A binder at this site has to cover a surface that mixes acidic side chains and histidines with hydrophobic patches, spread over helices, strands and loops. Burying the greasy parts is useful, but any polar group buried with them gives up water and needs a new partner.

The target is 6-carboxy-5,6,7,8-tetrahydropterin synthase from Leptospiraceae, and the binder is a nanobody. All structures and outcomes here are computed, with no binding measurements behind them.

Target sequence: MFFREAGKFYIRIEERFESSHFLYKYFPDGSDEPIHGHSFKVEVYLSGKKNIGEDGISFDFLTSKKRLRALVAELDHILINEHSDFKKTNPTSENLARWFYSGLKESVHGAEGKVERIVIHEGPENLAFFEPAQG

Starting nanobody: QVKLQESGGGLVQPGESLTLSCAVSVRVQALAIAGWYRQAPGKQREMVASIDMFGKIDYLDSVKGRFTVSRDNTKNTVKLQMNSLKPEDTAIYYCNAKRKIKAVYYNYWGQGTQVTVSS

The predicted pose of the binder on its target:
Amino acid sequence: MFFREAGKFYIRIEERFESSHFLYKYFPDGSDEPIHGHSFKVEVYLSGKKNIGEDGISFDFLTSKKRLRALVAELDHILINEHSDFKKTNPTSENLARWFYSGLKESVHGAEGKVERIVIHEGPENLAFFEPAQG
Amino acid sequence: QVKLQESGGGLVQPGESLTLSCAVSVRVQALAIAGWYRQAPGKQREMVASIDMFGKIDYLDSVKGRFTVSRDNTKNTVKLQMNSLKPEDTAIYYCNAKRKIKAVYYNYWGQGTQVTVSS
């Protein structure tokens, strides 16, 4: 009876957006990178606090998906450096991952879930990911 | 606040060319969309050409092949090259830009520049 198997369930949600950015002080001489655009993908890995093995109830992340879409809409079709949160912080994939975590965590916690990992893809070949620290 | 200032309008004869330029008070690369609209007397304002921040271009059908929109990132301008002008191109031409801030699109207009093609 396979529904008696113990384990932890993980769910992935994702969104895509198109944005431009540049990195401050990118070159060894201290000059900035030229402005350039990327197709980005953000993946969010979630777990629920409920055990679903016996009651059949999984983590409901519809609210978390809606929140993710709202965060993406803040970045889509902008120069990310002009967003207030990135005027003094390089919009690296690493910092974007932290930004998405910060924007999602309250919504996910309110749905009795946990953000396990955020992955930012910059174009087809490059990614960075963030896992929240254990308390 | 985005300020747009058009230049380059004037009176020309049919078949001649004009270049319109729009100076932009913010980085032109920060605009989600920029472009040109026109309004002839007694008509509604219509989109002529647009260019988005990734270079996707759209034209009014009647100007395709004659007009070219571009951005000049060095001079921080949006340009409209108008070739083979016809009397029906006579209108006030307005620079337009859209900027997205906190998921909201804000729409900005210049004062307009008159283009008159003699009949």
């Amino acid at each position: 009876m396979f529904f008696r198997e113990a384990g932890k369930f993980y769910i992935r949600i994702e969104e895509r957006f198109e944005s431009s950015h540049f990195l401050y002080k990118y070159f060894p001489d201290g000059s900035d990178e030229p402005i350039h655009g990327h197709s980005f993908k953000v993946e969010v890995y979630l777990s629920g606090k409920k055990n679903i093995g016996e009651d059949g109830i999984s983590f409901d992340f519809l609210t978390s998906k809606k929140r993710l879409r709202a965060l993406v809409a803040e970045l889509d079709h902008i120069l990310i450096n002009e967003h207030s949160d990135f005027k003094k912080t390089n919009p690296t994939s690493e910092n974007l991952a932290r930004w998405f975590y910060s924007g999602l965590k309250e919504s996910v916690h309110g749905a009795e879930g946990k953000v396990e990992r955020i992955v930012i893809h910059e174009g087809p070949e490059n990614l960075a990911f963030f896992e929240p620290a254990q308390g | 606040q985005v300020k747009l200032q058009e230049s380059g309008g004037g009176l020309v004869q049919p078949g001649e060319s004009l270049t319109l330029s729009c100076a932009v008070s913010v980085r032109v690369q920060a605009l989600a969309i920029a472009g040109w609209y026109r309004q002839a007397p007694g008509k509604q304002r219509e989109m002529v050409a647009s260019i988005d921040m990734f270079g996707k271009i759209d034209y009014l059908d009647s100007v395709k092949g004659r007009f070219t929109v571009s951005r000049d990132n060095t001079k921080n301008t949006v340009k409209l090259q108008m070739n083979s002008l016809k009397p029906e191109d006579t209108a006030i031409y307005y620079c337009n830009a859209k900027r997205k801030i906190k998921a909201v699109y804000y729409n900005y207009w210049g004062q307009g520049t008159q283009v008159t093609v003699s009949s």

Numbering runs sequentially along each chain, without an antibody scheme. Every swap is made in the nanobody, and each trial is compared with the working design, the best one so far.

What happens with methionine in place of Phe54 and isoleucine in place of Ala103?

Prediction: The nanobody is more likely to bind, by the model. In CDR2, Phe54 lies against target Glu18, Ser19 and His77, whereas flexible Met54 reaches Glu18, Gly37 and His38. In CDR3, the larger Ile103 keeps alanine's contact with target Ala73 and adds Glu74. Binder Gln29 gains a backbone hydrogen bond to target Ser20, and binder Asp52 bonds to target His77, though it also nears the like-charged Glu18. The swaps share the credit, and both enter the working design.

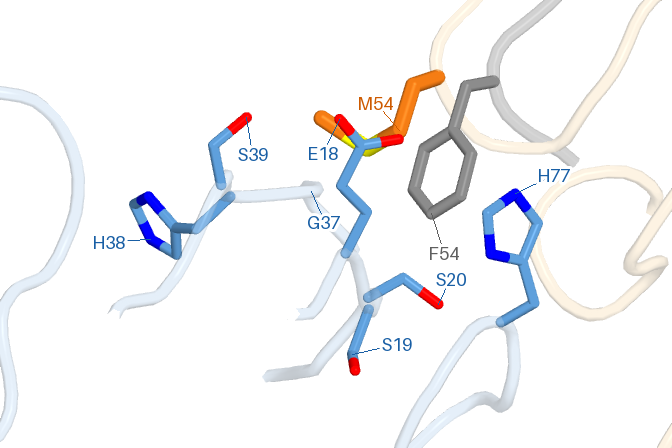
Methionine in place of Phe54 near target Glu18, Gly37, His38 and His77, with the old side chain gray, the new one orange and target residues blue. Each close-up shows one of several predicted models, with close polar atoms joined by dashes; the text counts only contacts that most of the models share.

How does histidine in place of Arg99 fare?

Prediction: The swap is computed to be strongly unfavorable. Arg99 in CDR3 forms a salt bridge with target Glu82, and the variant has no reliable pose. Histidine is shorter and usually neutral, so this version of the nanobody may depend on that charge pair.

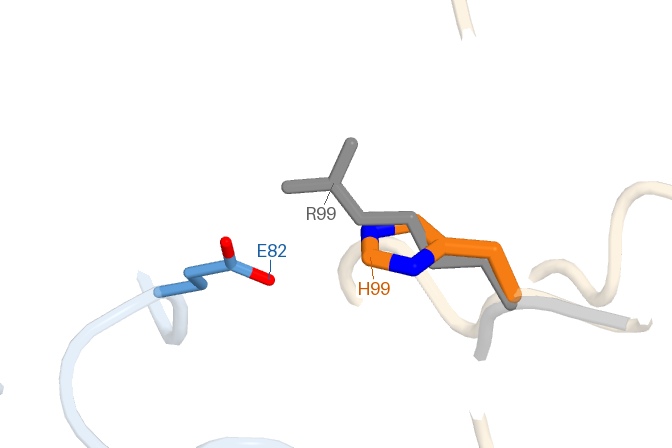
Histidine in place of Arg99, overlaid on the earlier pose, beside target Glu82.

What about glutamate in place of Ile103?

Prediction: Binding becomes far less likely, by the model. Ile103 rests on target Ala73 and Glu74, and with glutamate the placement becomes uncertain. An acid probably suits neither alanine's methyl group nor the neighboring negative charge. Ile103 stays.

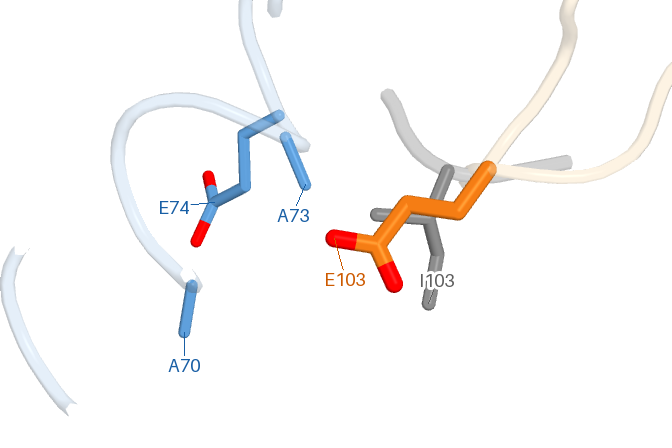
Glutamate in place of Ile103, with target Ala70, Ala73 and Glu74.

What follows from tyrosine in place of Arg27 and glycine in place of Arg99?

Prediction: The pair is computed to be very unfavorable. In the working design, Arg27 of CDR1 leans on target Ile35 while Arg99 pairs with Glu82. The variant, lacking both positive charges, finds no convincing position. Glycine cannot replace the salt bridge, but tyrosine's share of the harm is unknown.

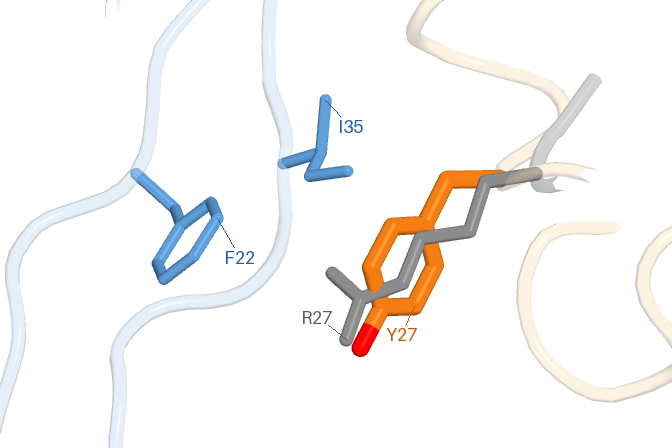
Tyrosine in place of Arg27, with target Phe22 and Ile35.

How does the design respond to threonine in place of Met53 and asparagine in place of Ile101?

Prediction: It is much less likely to bind, by the model. Met53 in CDR2 spans target Ser19, Ser20, His77 and Ile78, and Ile101 in CDR3 touches Glu82. Both replacements are more polar and may give up useful packing, though the variant's pose is too uncertain to show it.

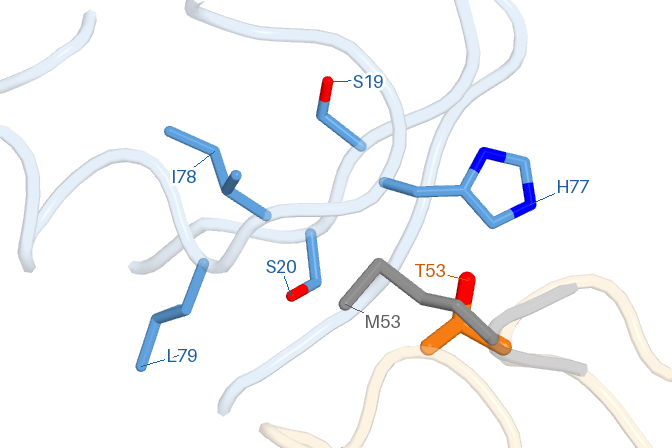
Threonine in place of Met53, overlaid on the earlier pose, with target Ser19, Ser20, His77 and Ile78.

What comes of leucine in place of Arg27 and tryptophan in place of Lys102?

Prediction: The computed effect is sharply unfavorable. Arg27 contacts target Ile35 and Lys102 of CDR3 contacts His83, but the variant yields no dependable arrangement. Lost positive charge or tryptophan's bulk could be responsible.

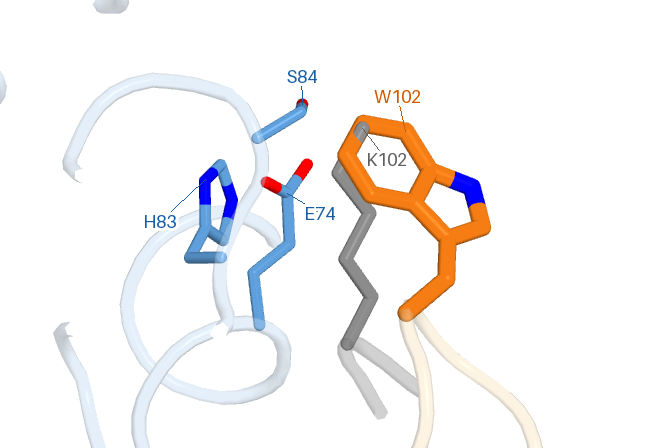
Tryptophan in place of Lys102, overlaid on the earlier pose, with target Glu74, His83 and Ser84.

What is the effect of lysine in place of Arg27 and isoleucine in place of Met54?

Prediction: By the model, this variant is far less likely to bind. It has no settled pose, although lysine preserves the charge near target Ile35. Branched isoleucine may fit poorly where Met54 stretches along target Glu18, Gly37 and His38, but neither swap is tested alone.

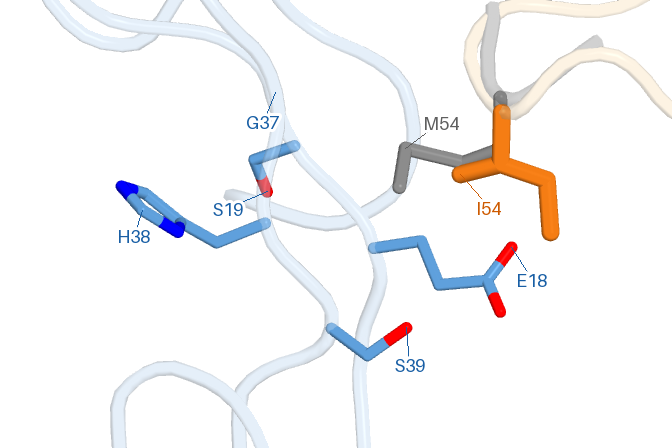
Isoleucine in place of Met54, overlaid on the earlier pose, with target Glu18, Gly37 and His38.

How do serine in place of Asp52 and methionine in place of Lys100 perform?

Prediction: Together they are computed to be highly unfavorable, leaving the placement in doubt. Asp52 in CDR2 hydrogen-bonds to target His77, while Lys100 in CDR3 bonds to the backbone of Ala73 and Asp76 and lies against Ile78. Serine removes a charge close to target Glu18, but methionine cannot donate lysine's hydrogen bonds, which may be the greater cost.

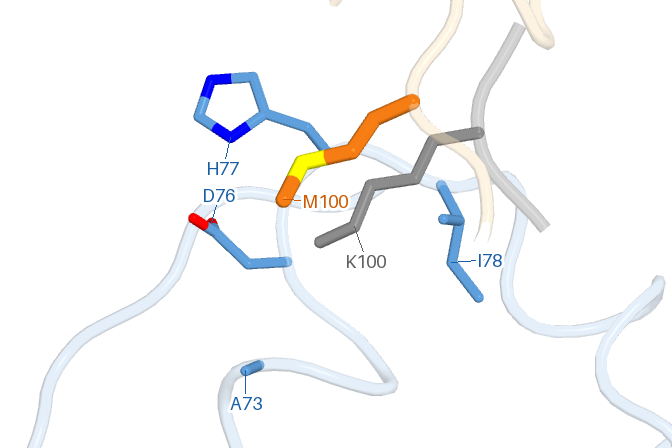
Methionine in place of Lys100, with target Ala73, Asp76, His77 and Ile78.

What happens with serine in place of Ala32 and arginine in place of Ile101?

Prediction: The nanobody becomes much less likely to bind, by the model. Ala32 in CDR1 only grazes target His77, and Ile101 sits against Glu82. Arginine might seem a natural partner for that acid, yet no trustworthy pose emerges, and the contacts do not say why.

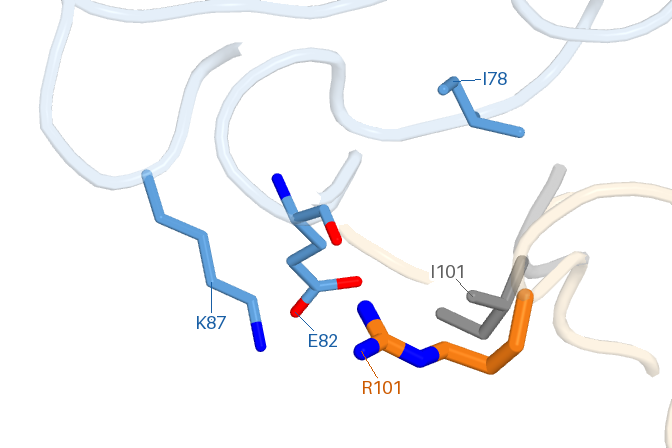
Arginine in place of Ile101, overlaid on the earlier pose, with target Ile78, Glu82 and Lys87.

What about valine in place of Tyr105?

Prediction: This swap is computed to be favorable. Neither side chain at this CDR3 position touches the target consistently, but nearby Lys102 gains a hydrogen bond to target Ser84. The effect is presumably indirect, perhaps through the shape of the loop. Val105 joins the working design.

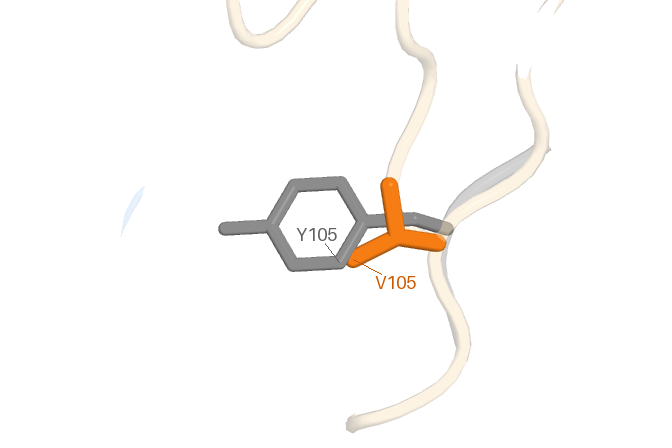
Valine in place of Tyr105, with no target residue close enough to draw.

What follows from lysine in place of Ala30 and valine in place of Ala32?

Prediction: Binding is far less likely, by the model, and the pose is unresolved. These CDR1 alanines sit against target Leu79 and at the edge of His77, respectively. Larger side chains may crowd the surface, and lysine also brings a charge to a hydrophobic contact.

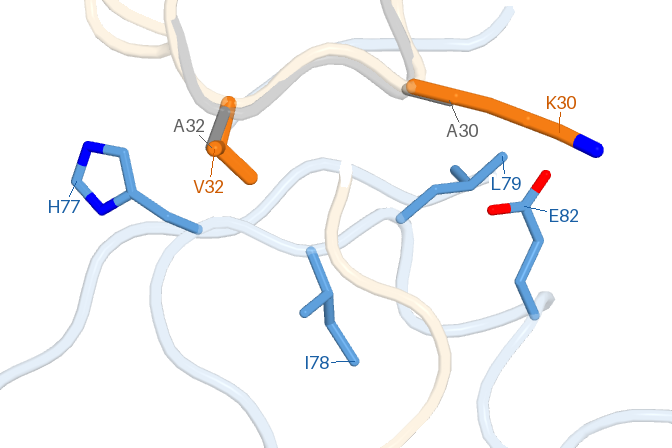
Lysine in place of Ala30 and valine in place of Ala32, overlaid on the earlier pose, with target His77, Ile78 and Leu79.

How do asparagine in place of Ala32 and phenylalanine in place of Met54 fare?

Prediction: The combination is computed to be unfavorable. Asn32 adds a hydrogen bond to the backbone of target His77, while Phe54 trades Gly37 and His38 for Ser19 and His77. Binder Gln29 and Asp52 lose their bonds to target Ser20 and His77, and Met53 leaves Ser19. Those bonds first appeared alongside Met54, which suggests, without isolating it, that methionine helps seat its neighbors.

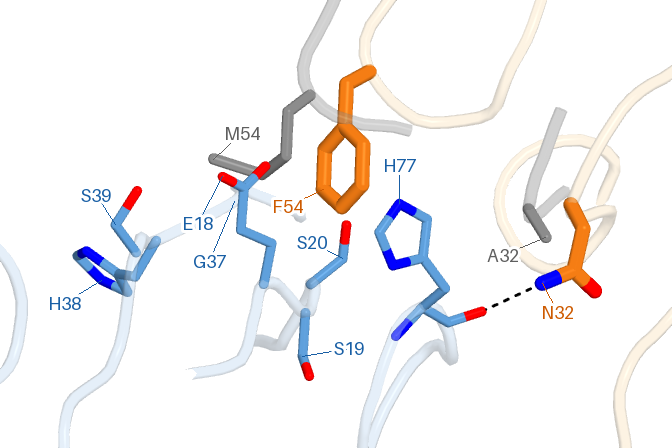
Asparagine in place of Ala32 and phenylalanine in place of Met54, with target Glu18, Ser19, Gly37, His38 and His77.

What comes of aspartate in place of Ala30 and phenylalanine in place of Arg99?

Prediction: The model makes this design much less likely to bind and cannot place it with confidence. Aspartate puts a charge where alanine meets target Leu79, and phenylalanine offers no polar partner for Glu82. Either could explain the loss.

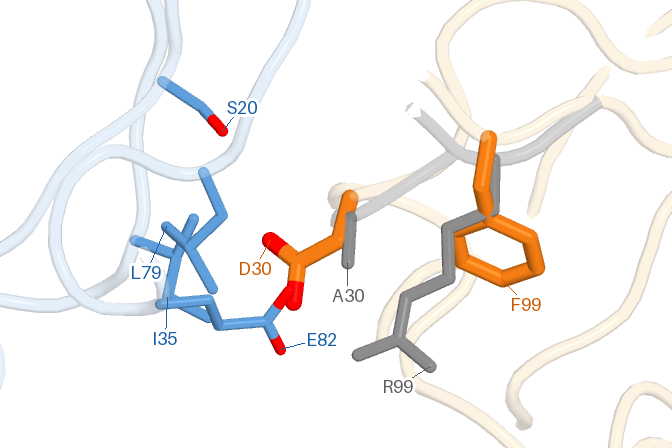
Aspartate in place of Ala30 and phenylalanine in place of Arg99, overlaid on the earlier pose, with target Leu79 and Glu82.

What is the effect of glutamate in place of Arg27 and arginine in place of Lys100?

Prediction: These swaps are computed to be strongly unfavorable. Glu27 still touches target Ile35, and Arg100 keeps the bonds to the backbone of Ala73 and Asp76. However, position 100 no longer rests on Ile78, and binder Gln29 slips off Ile35. Looser packing may contribute, as may the charge reversal facing an acidic site.

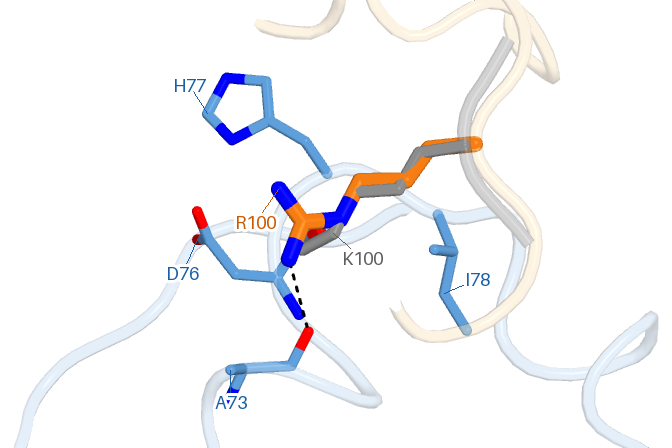
Arginine in place of Lys100, with target Ala73, Asp76, His77 and Ile78.

What happens with glutamine in place of Asp52 and histidine in place of Arg99?

Prediction: This nanobody is more likely to bind, by the model. Gln52 keeps the hydrogen bond to target His77 without putting a negative charge near Glu18. His99 exchanges the salt bridge to Glu82 for a hydrogen bond, and binder Ala32 settles onto target His77. Histidine alone was very unfavorable earlier, so Gln52, the intervening Val105, or both appear to make it workable. Both swaps are kept.

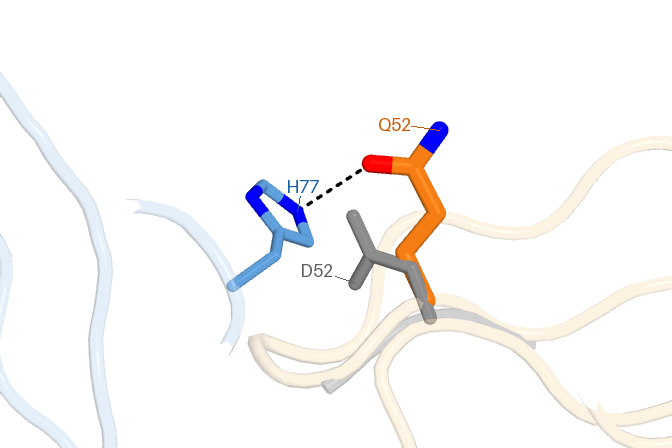
Glutamine in place of Asp52, beside target His77.

This last design is the best overall, carrying Gln52, Met54, His99, Ile103 and Val105. By the model, it is far more likely to bind than the starting nanobody, and its interface is predicted with confidence.

Final nanobody: QVKLQESGGGLVQPGESLTLSCAVSVRVQALAIAGWYRQAPGKQREMVASIQMMGKIDYLDSVKGRFTVSRDNTKNTVKLQMNSLKPEDTAIYYCNAKHKIKIVVYNYWGQGTQVTVSS

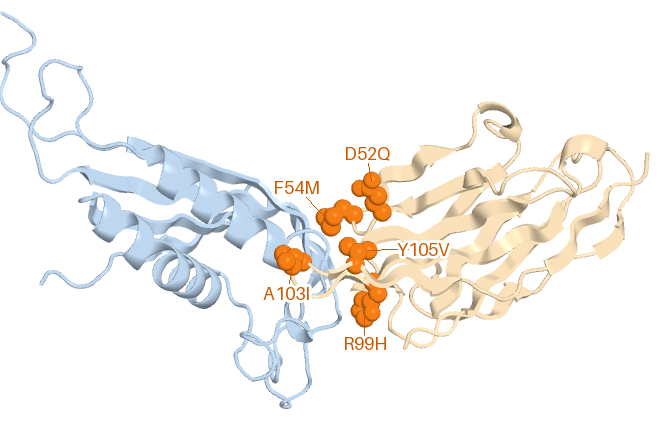
The final complex, with the target pale blue, the binder pale orange and side chains that differ from the start as orange spheres.

The predictions favor a CDR2 with a neutral hydrogen-bonding residue at 52 for target His77, and flexible methionines at 53 and 54 to cover the stretch from Glu18 to Ser20 along with Gly37, His38, His77 and Ile78. In CDR3, they favor Lys100 against the backbone of target Ala73 and Asp76, Lys102 beside His83, a hydrophobic residue at 103 over Ala73, and valine over tyrosine at 105. Position 99 appears to need a polar partner for target Glu82, with histidine serving only in the later design. In CDR1, the favored design keeps Arg27 and Gln29 on target Ile35 and small alanines at 30 and 32 against Leu79 and His77.

The clearest thing to avoid is an acid at 103. Charges at 30, extra bulk at 32, branched or aromatic residues at 54, and replacements for Arg27, Met53, Lys100 or Ile101 also look risky, though that evidence comes from paired swaps.